Interviewer: How does a nanobody hold a site where a largely greasy helix lies beside an acidic side chain and exposed backbone? The target is TnpB, an IS66 family insertion sequence element accessory protein from Bacteroidota, possibly just one domain of it.

Its sequence is: MITLNPDCRYFLYRVPVNINKSFYSLAAIVREQMHTTPVSRDVFIFLNNKRNQIKLLVWQGDGFAIFHKRLEEGTFELPVFLHDQQHVVISYSQLILILQGISLSRVHYRKRFHRENINH

The starting nanobody, numbered sequentially along its chain, is: QVKLEESGGGLVQAGGSLRLSCAASGRTFSSLIMGWFRQTPGKERELVAAISRSGRRTHYADSVKGRFTISRDNAKSTVYLQMNSLKPEDTAVYYCAAWDLSENDLYWGPGTQVTVSS

Structure prediction before any mutation:
Amino acid sequence: MITLNPDCRYFLYRVPVNINKSFYSLAAIVREQMHTTPVSRDVFIFLNNKRNQIKLLVWQGDGFAIFHKRLEEGTFELPVFLHDQQHVVISYSQLILILQGISLSRVHYRKRFHRENINH
Amino acid sequence: QVKLEESGGGLVQAGGSLRLSCAASGRTFSSLIMGWFRQTPGKERELVAAISRSGRRTHYADSVKGRFTISRDNAKSTVYLQMNSLKPEDTAVYYCAAWDLSENDLYWGPGTQVTVSS
Repeated sequence: MITLNPDCRYFLYRVPVNINKSFYSLAAIVREQMHTTPVSRDVFIFLNNKRNQIKLLVWQGDGFAIFHKRLEEGTFELPVFLHDQQHVVISYSQLILILQGISLSRVHYRKRFHRENINH
Repeated sequence: QVKLEESGGGLVQAGGSLRLSCAASGRTFSSLIMGWFRQTPGKERELVAAISRSGRRTHYADSVKGRFTISRDNAKSTVYLQMNSLKPEDTAVYYCAAWDLSENDLYWGPGTQVTVSS
């Protein structure tokens, strides 16, 4: 199990995303919509429209990983986005309260990025 | 502002039980996600249990599943942790945590010591 780093900042993105988005598409959202780099110690959090699925985009030094959790019942309880915020920053402890001690299902990440395979 | 005050800690023999309480004030209790964390010296705080605003969804660390039960009484603005079949490994300072989703701050109680002797 890969554990999340307590010292990271966790950026929760306001706009629901299609659950099928790859790390490439999510990284583009970070750059273009959140105006920051996805290649950092920061973790970026995305939800689907139903709020029953959550993805965490994590830079691991040599590539991106996506951690994915789906609720069998109900929806994630999330903070209110104020004003025109595109994201809210939460702490590790706040994330853990929402994700509940987390065994996140890991979407396989690719070392060294085989670019021909990114467009699936 | 949320103020949290834990009670119910103490010394207990292995196999015994304790019930922790955390009274919350300062904000509408039913709008808070509540949880219990614990910490031993030299380690990070770890989640023990969390409970949704309505109380309908609960979650537990694997190490306490089946032994601990989190609950809340919104009329009394109180969250509880029933700890059964206690083990020496459960010895820690237990902290109540509260998060009002309209704010981006997490509130902590001062903590209560739980000591489980063999």

Designer: The structures and binding effects we discuss are all computed, not measured. Initially, the binder's CDR3 and framework cover the target helix around S93, Q94 and L97, while CDR2 reaches target E77 and Q100. Each variant is compared with the template, the best design so far.

Interviewer: Does binding rise after W99->L in CDR3?

Designer: No, it is predicted to stay flat, so the template stands. Tryptophan lies against target P79, I90, Q94 and I98. Leucine gives up the first two but reaches L97, while binder L101 picks up target I98 and binder N104 picks up P79. The neighbours may compensate for the smaller side chain.

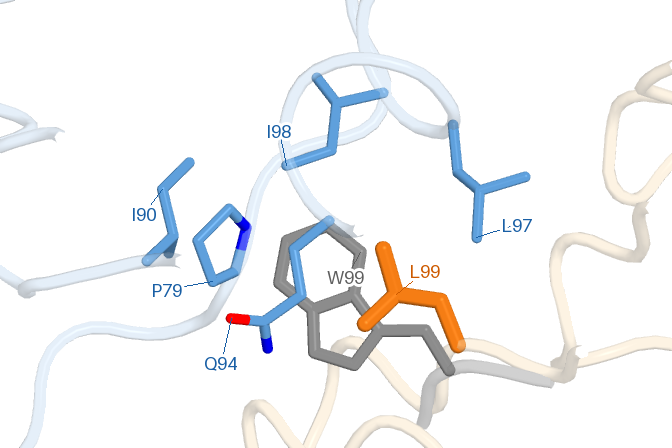
W99->L near target P79, I90, Q94, L97 and I98, with the old side chain gray, the new one orange and target residues blue. Only one of the repeated predictions is pictured each time, with dashes for its possible hydrogen bonds; the text follows the consensus of the predictions, so the two can differ.

Interviewer: Does R57->L in CDR2 compromise binding?

Designer: Yes, severely, in the prediction. Arginine donates a hydrogen bond to the backbone of target T75, which leucine's side chain cannot do. The variant has no reliable docking arrangement, though, so I can't tell whether the lost bond or leucine's shape is responsible.

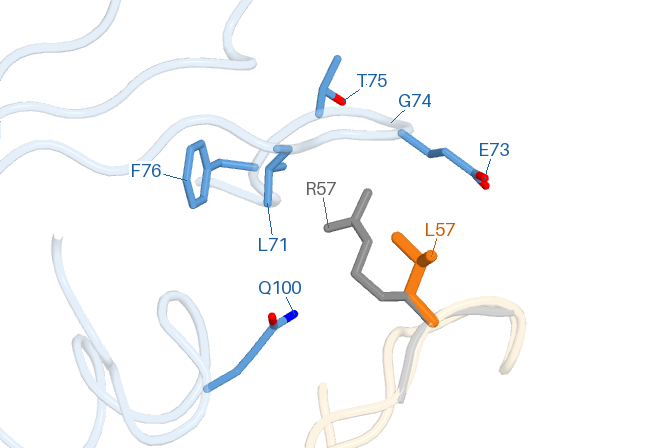
R57->L overlaid on the earlier pose, near target E73, G74, T75 and Q100.

Interviewer: Does N104->T/D105->R/L106->N make the binder less effective?

Designer: Yes, it is modelled as far less effective, with no convincing placement. In the template's CDR3, N104 hydrogen-bonds to target V89's backbone and to Q94, D105 grazes Q94, and L106 covers S93 and Q94. Disturbing both polar anchoring and nonpolar cover could be costly, but no single mutation can be blamed.

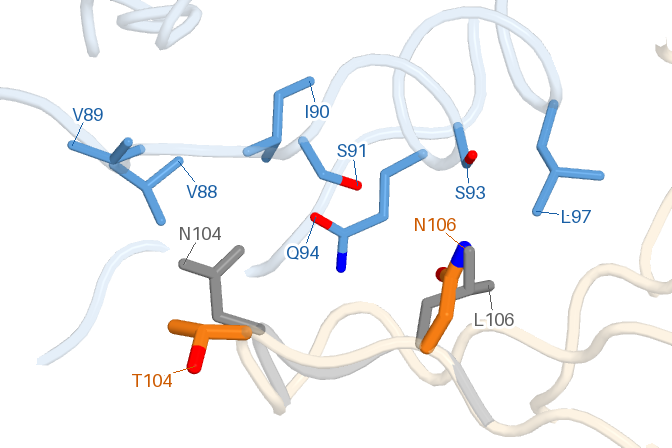
N104->T and L106->N overlaid on the earlier pose, near target V89, S93 and Q94.

Interviewer: Is binding stronger after W99->Y?

Designer: Yes, predicted binding rises, and this becomes the template. Tyrosine trades tryptophan's contacts with target P79 and I90 for L97, keeping Q94 and I98, and binder N104 now rests against P79. Its smaller ring may suit the helix surface. Leucine touches the same residues without a gain, however, so the contacts alone don't explain it.

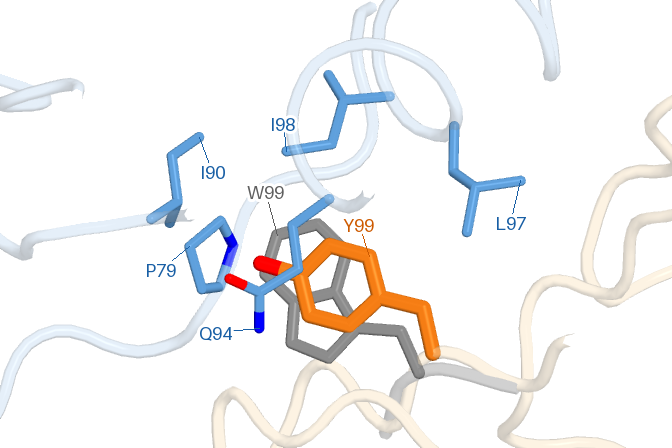
W99->Y beside target P79, I90, Q94, L97 and I98.

Interviewer: Does S52->N/Y99->L/S102->E weaken binding relative to that template?

Designer: No, the prediction roughly matches it, and we keep the template. In CDR2, S52 only brushes the target, whereas asparagine's amide hydrogen-bonds to target E77. L99 retains tyrosine's helix partners, and binder position 102 skims target V80 either way. A gain at 52 might offset a loss at 99, though these aren't separated here.

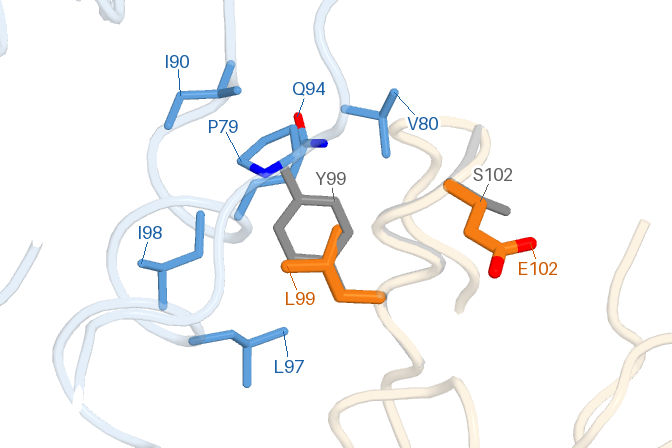
Y99->L and S102->E near target V80, Q94, L97 and I98.

Interviewer: Is the binder less effective with A50->L/S52->I/N104->K?

Designer: Yes, computed binding drops sharply and the complex is uncertain. Binder A50 sits against target Q100, with S52 nearby, so larger side chains may crowd CDR2. Lysine also removes the N104 amide that suits target V89's backbone. Any of these could contribute.

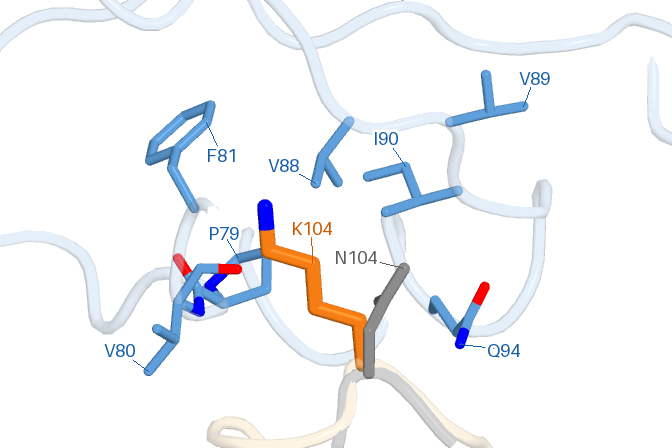
N104->K overlaid on the earlier pose, near target P79, V89 and Q94.

Interviewer: Does binding improve after S52->T/R53->Y/R57->N, all in CDR2?

Designer: No, it is predicted to fall a long way. Binder R53 forms a salt bridge with target E77, and tyrosine replaces that with a hydrogen bond and packing. T52 gains contact with target G101 and I102, while position 57 goes from resting on I102 to bonding with its backbone. The missing charge pair is a plausible cause, though it isn't isolated.

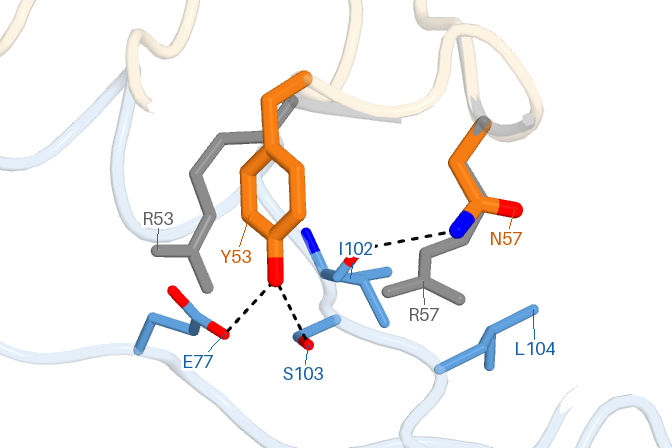
R57->N and R53->Y near target E77 and I102, with the old binder overlaid on the new pose.

Interviewer: Does I33->Y/R53->Y/T58->S compromise binding?

Designer: Yes, heavily, according to the model. In CDR1, I33 spans target E77 and L97, while tyrosine lies over L97, I98 and G101. Binder position 58 loses its faint touch on target Q100. Y53 again hydrogen-bonds to E77, which strengthens the suspicion that a neutral partner is a poor substitute for arginine.

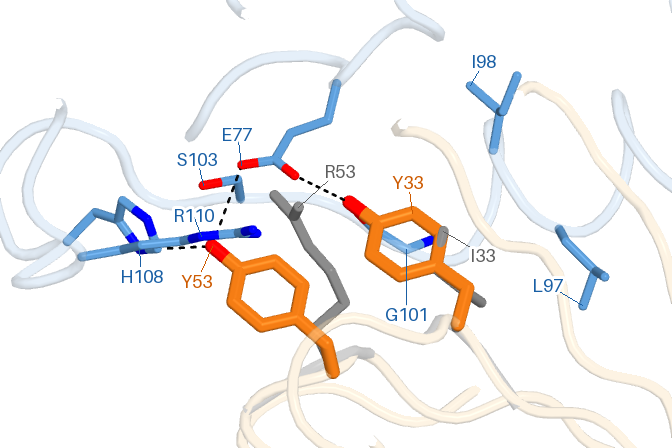
I33->Y and R53->Y near target E77, L97, I98 and G101, with the old binder overlaid on the new pose.

Interviewer: Does A50->S/Y99->F/L101->A leave the binder less effective?

Designer: Yes, far less in the prediction, which finds no dependable pose. Binder L101 normally lies along target E77, L78 and P79 and pairs backbone to backbone with V80. Alanine would remove most of that side-chain cover. But Y99 also loses its hydroxyl and A50 gains one beside target Q100, so the cause is unresolved.

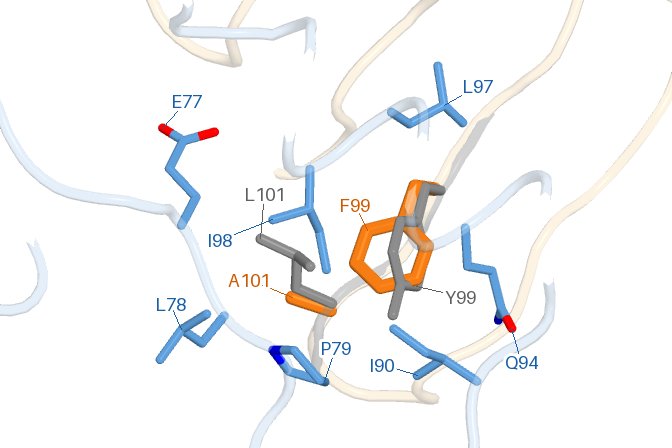
Y99->F and L101->A overlaid on the earlier pose, near target L78, P79, L97 and I98.

Interviewer: Does binding rise with Y99->T?

Designer: No, modelled binding falls. Threonine adds a hydrogen bond to target Q94 but no longer reaches L97 or I98. Binder N104 also loses its contact with target P79 and its backbone bond to Q94. Despite some new packing by binder H59 and L101, the short polar side chain seems to leave too much helix uncovered.

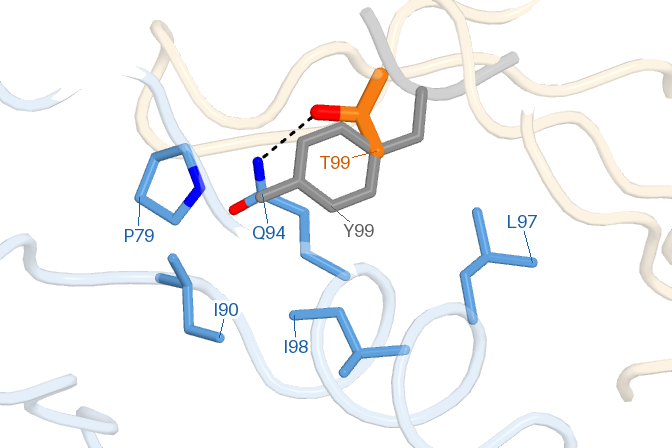
Y99->T beside target Q94, L97 and I98.

Interviewer: Does D105->S in CDR3 harm binding?

Designer: No, it's a predicted improvement, and the template now carries it. Both residues only graze target Q94. Over in CDR2, H59 gains a hydrogen bond to target Q100's backbone and contact with G101. Removing the charge may help the binder settle, but the local contacts offer no explanation.

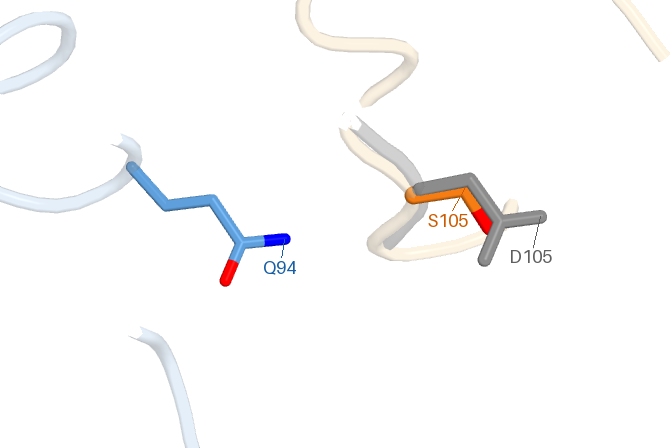
D105->S beside target Q94.

Interviewer: Does S52->N/R57->V/S102->E render the binder less effective?

Designer: No, it is computed to be more effective, and all three mutations enter the template. N52 packs against target E77, which serine hardly reaches. In the outgoing template, R57 touches target L71 and Q100 and bonds to E73's backbone; valine keeps only Q100. E102 remains marginal beside target V80. Binder F37 gains target I96, while binder I33 loses E77 and N104 loses one bond to Q94. No mutation earns the credit alone, but arginine at 57 is evidently dispensable in this setting, despite the earlier leucine result.

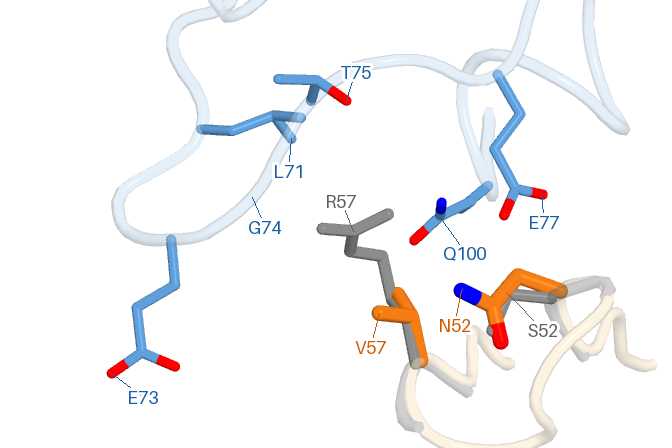
R57->V and S52->N near target L71, E73, E77 and Q100.

Interviewer: Does binding increase after Y99->N?

Designer: No, it is expected to fall steeply, with no trustworthy pose. Tyrosine covers target Q94, L97 and I98, and a short amide offers little to the two greasy residues. Together with threonine, this suggests the position needs nonpolar bulk.

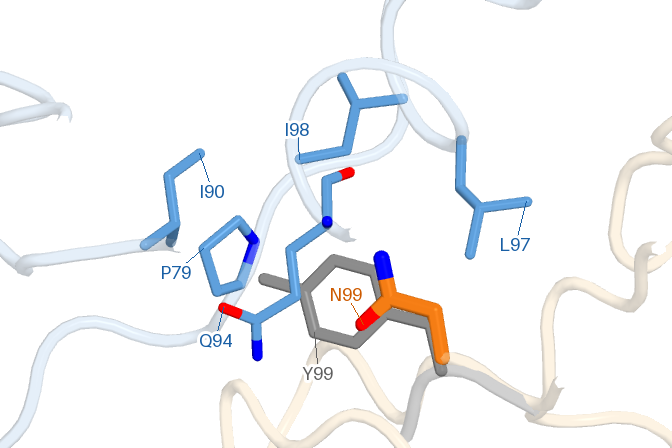
Y99->N overlaid on the earlier pose, near target Q94, L97 and I98.

Interviewer: Does G35->F/R53->K/L101->S compromise binding?

Designer: Yes, the predicted loss is large and the placement unreliable. Binder G35 in CDR1 lies just within reach of target L97, so a ring might not fit. Lysine keeps R53's charge but changes the geometry offered to target E77, and serine strips away L101's cover of target L78 and P79. Their effects can't be untangled.

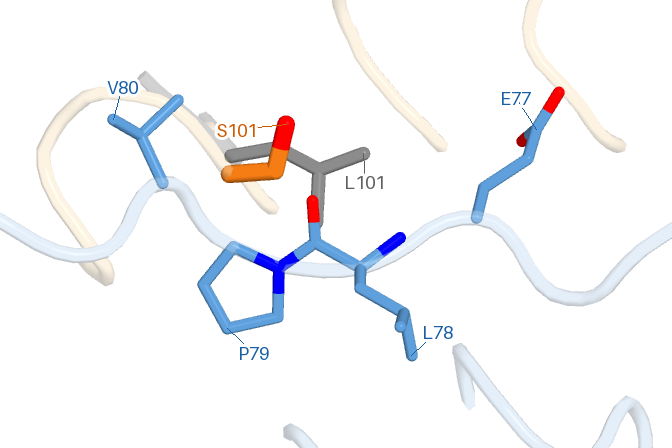
L101->S overlaid on the earlier pose, near target E77, L78, P79 and V80.

Interviewer: Is the binder less effective with L101->N alone?

Designer: Yes, much less in the model, which cannot place it with confidence. Asparagine is close to leucine in size and could in principle keep the backbone bond to target V80. That points to leucine's nonpolar surface against target E77 through P79, consistent with the variants containing alanine or serine here.

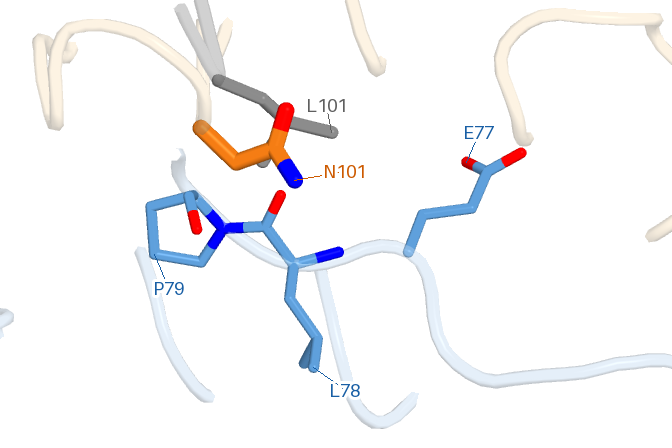
L101->N overlaid on the earlier pose, near target E77, L78 and P79.

Interviewer: Does binding rise after N52->R/R53->F/V57->M?

Designer: No, predicted binding falls sharply, and the pose shifts. R52 takes over the salt bridge to target E77, but F53 has no steady contact, losing even the backbone hydrogen bond. M57 scarcely reaches target Q100. Supplying the charge from next door apparently isn't enough in this combination.

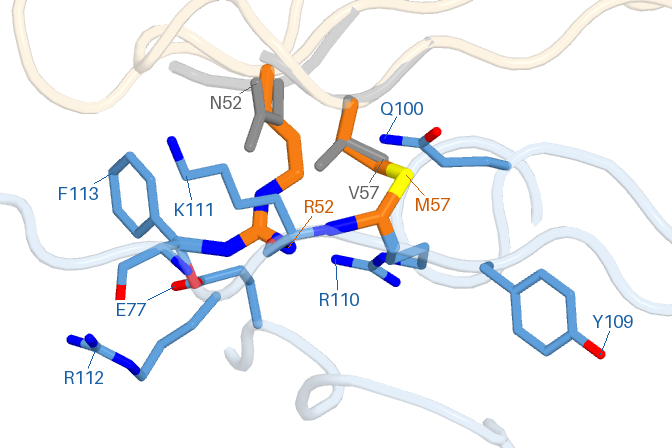
N52->R and V57->M near target E77 and Q100, with the old binder overlaid on the new pose.

Interviewer: Which design comes out best overall?

Designer: The one carrying S52->N/R57->V/W99->Y/S102->E/D105->S. It is predicted to bind far better than the start, with a confidently modelled interface.

Its sequence is: QVKLEESGGGLVQAGGSLRLSCAASGRTFSSLIMGWFRQTPGKERELVAAINRSGRVTHYADSVKGRFTISRDNAKSTVYLQMNSLKPEDTAVYYCAAYDLEENSLYWGPGTQVTVSS

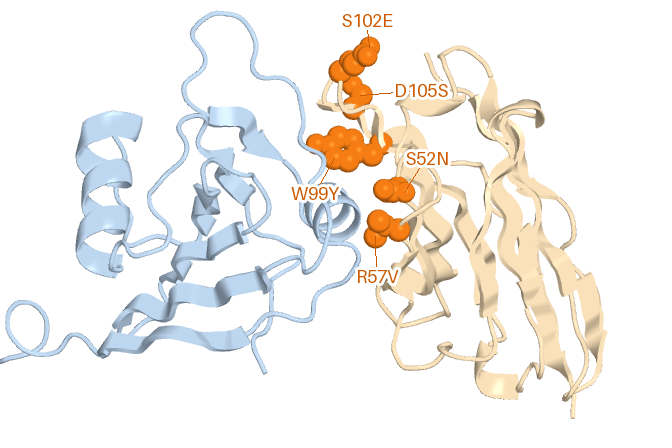
The final complex, with the target pale blue, the binder pale orange and side chains that differ from the start as orange spheres.

Interviewer: So what does this target want from a binder?

Designer: The predictions favor nonpolar cover with well-placed polar anchors. Binder position 99 wants bulk over target Q94, L97 and I98, with tyrosine preferred and leucine or tryptophan workable. Position 101 wants leucine along target E77 through P79, beside the backbone pairing with V80. Binder I33, F37, L47, L106 and W108 complete the helix cover, though none is tested alone.

For anchors, the predictions favor keeping binder R53 against target E77 and N104 against V89 and Q94, although those positions change only in combinations. Serine is preferred to aspartate at binder 105, and N52, V57 and E102 are favored as a set. Avoid small polar residues at 99 and 101, and be wary of leucine at 57 or of trading R53's salt bridge for an aromatic ring.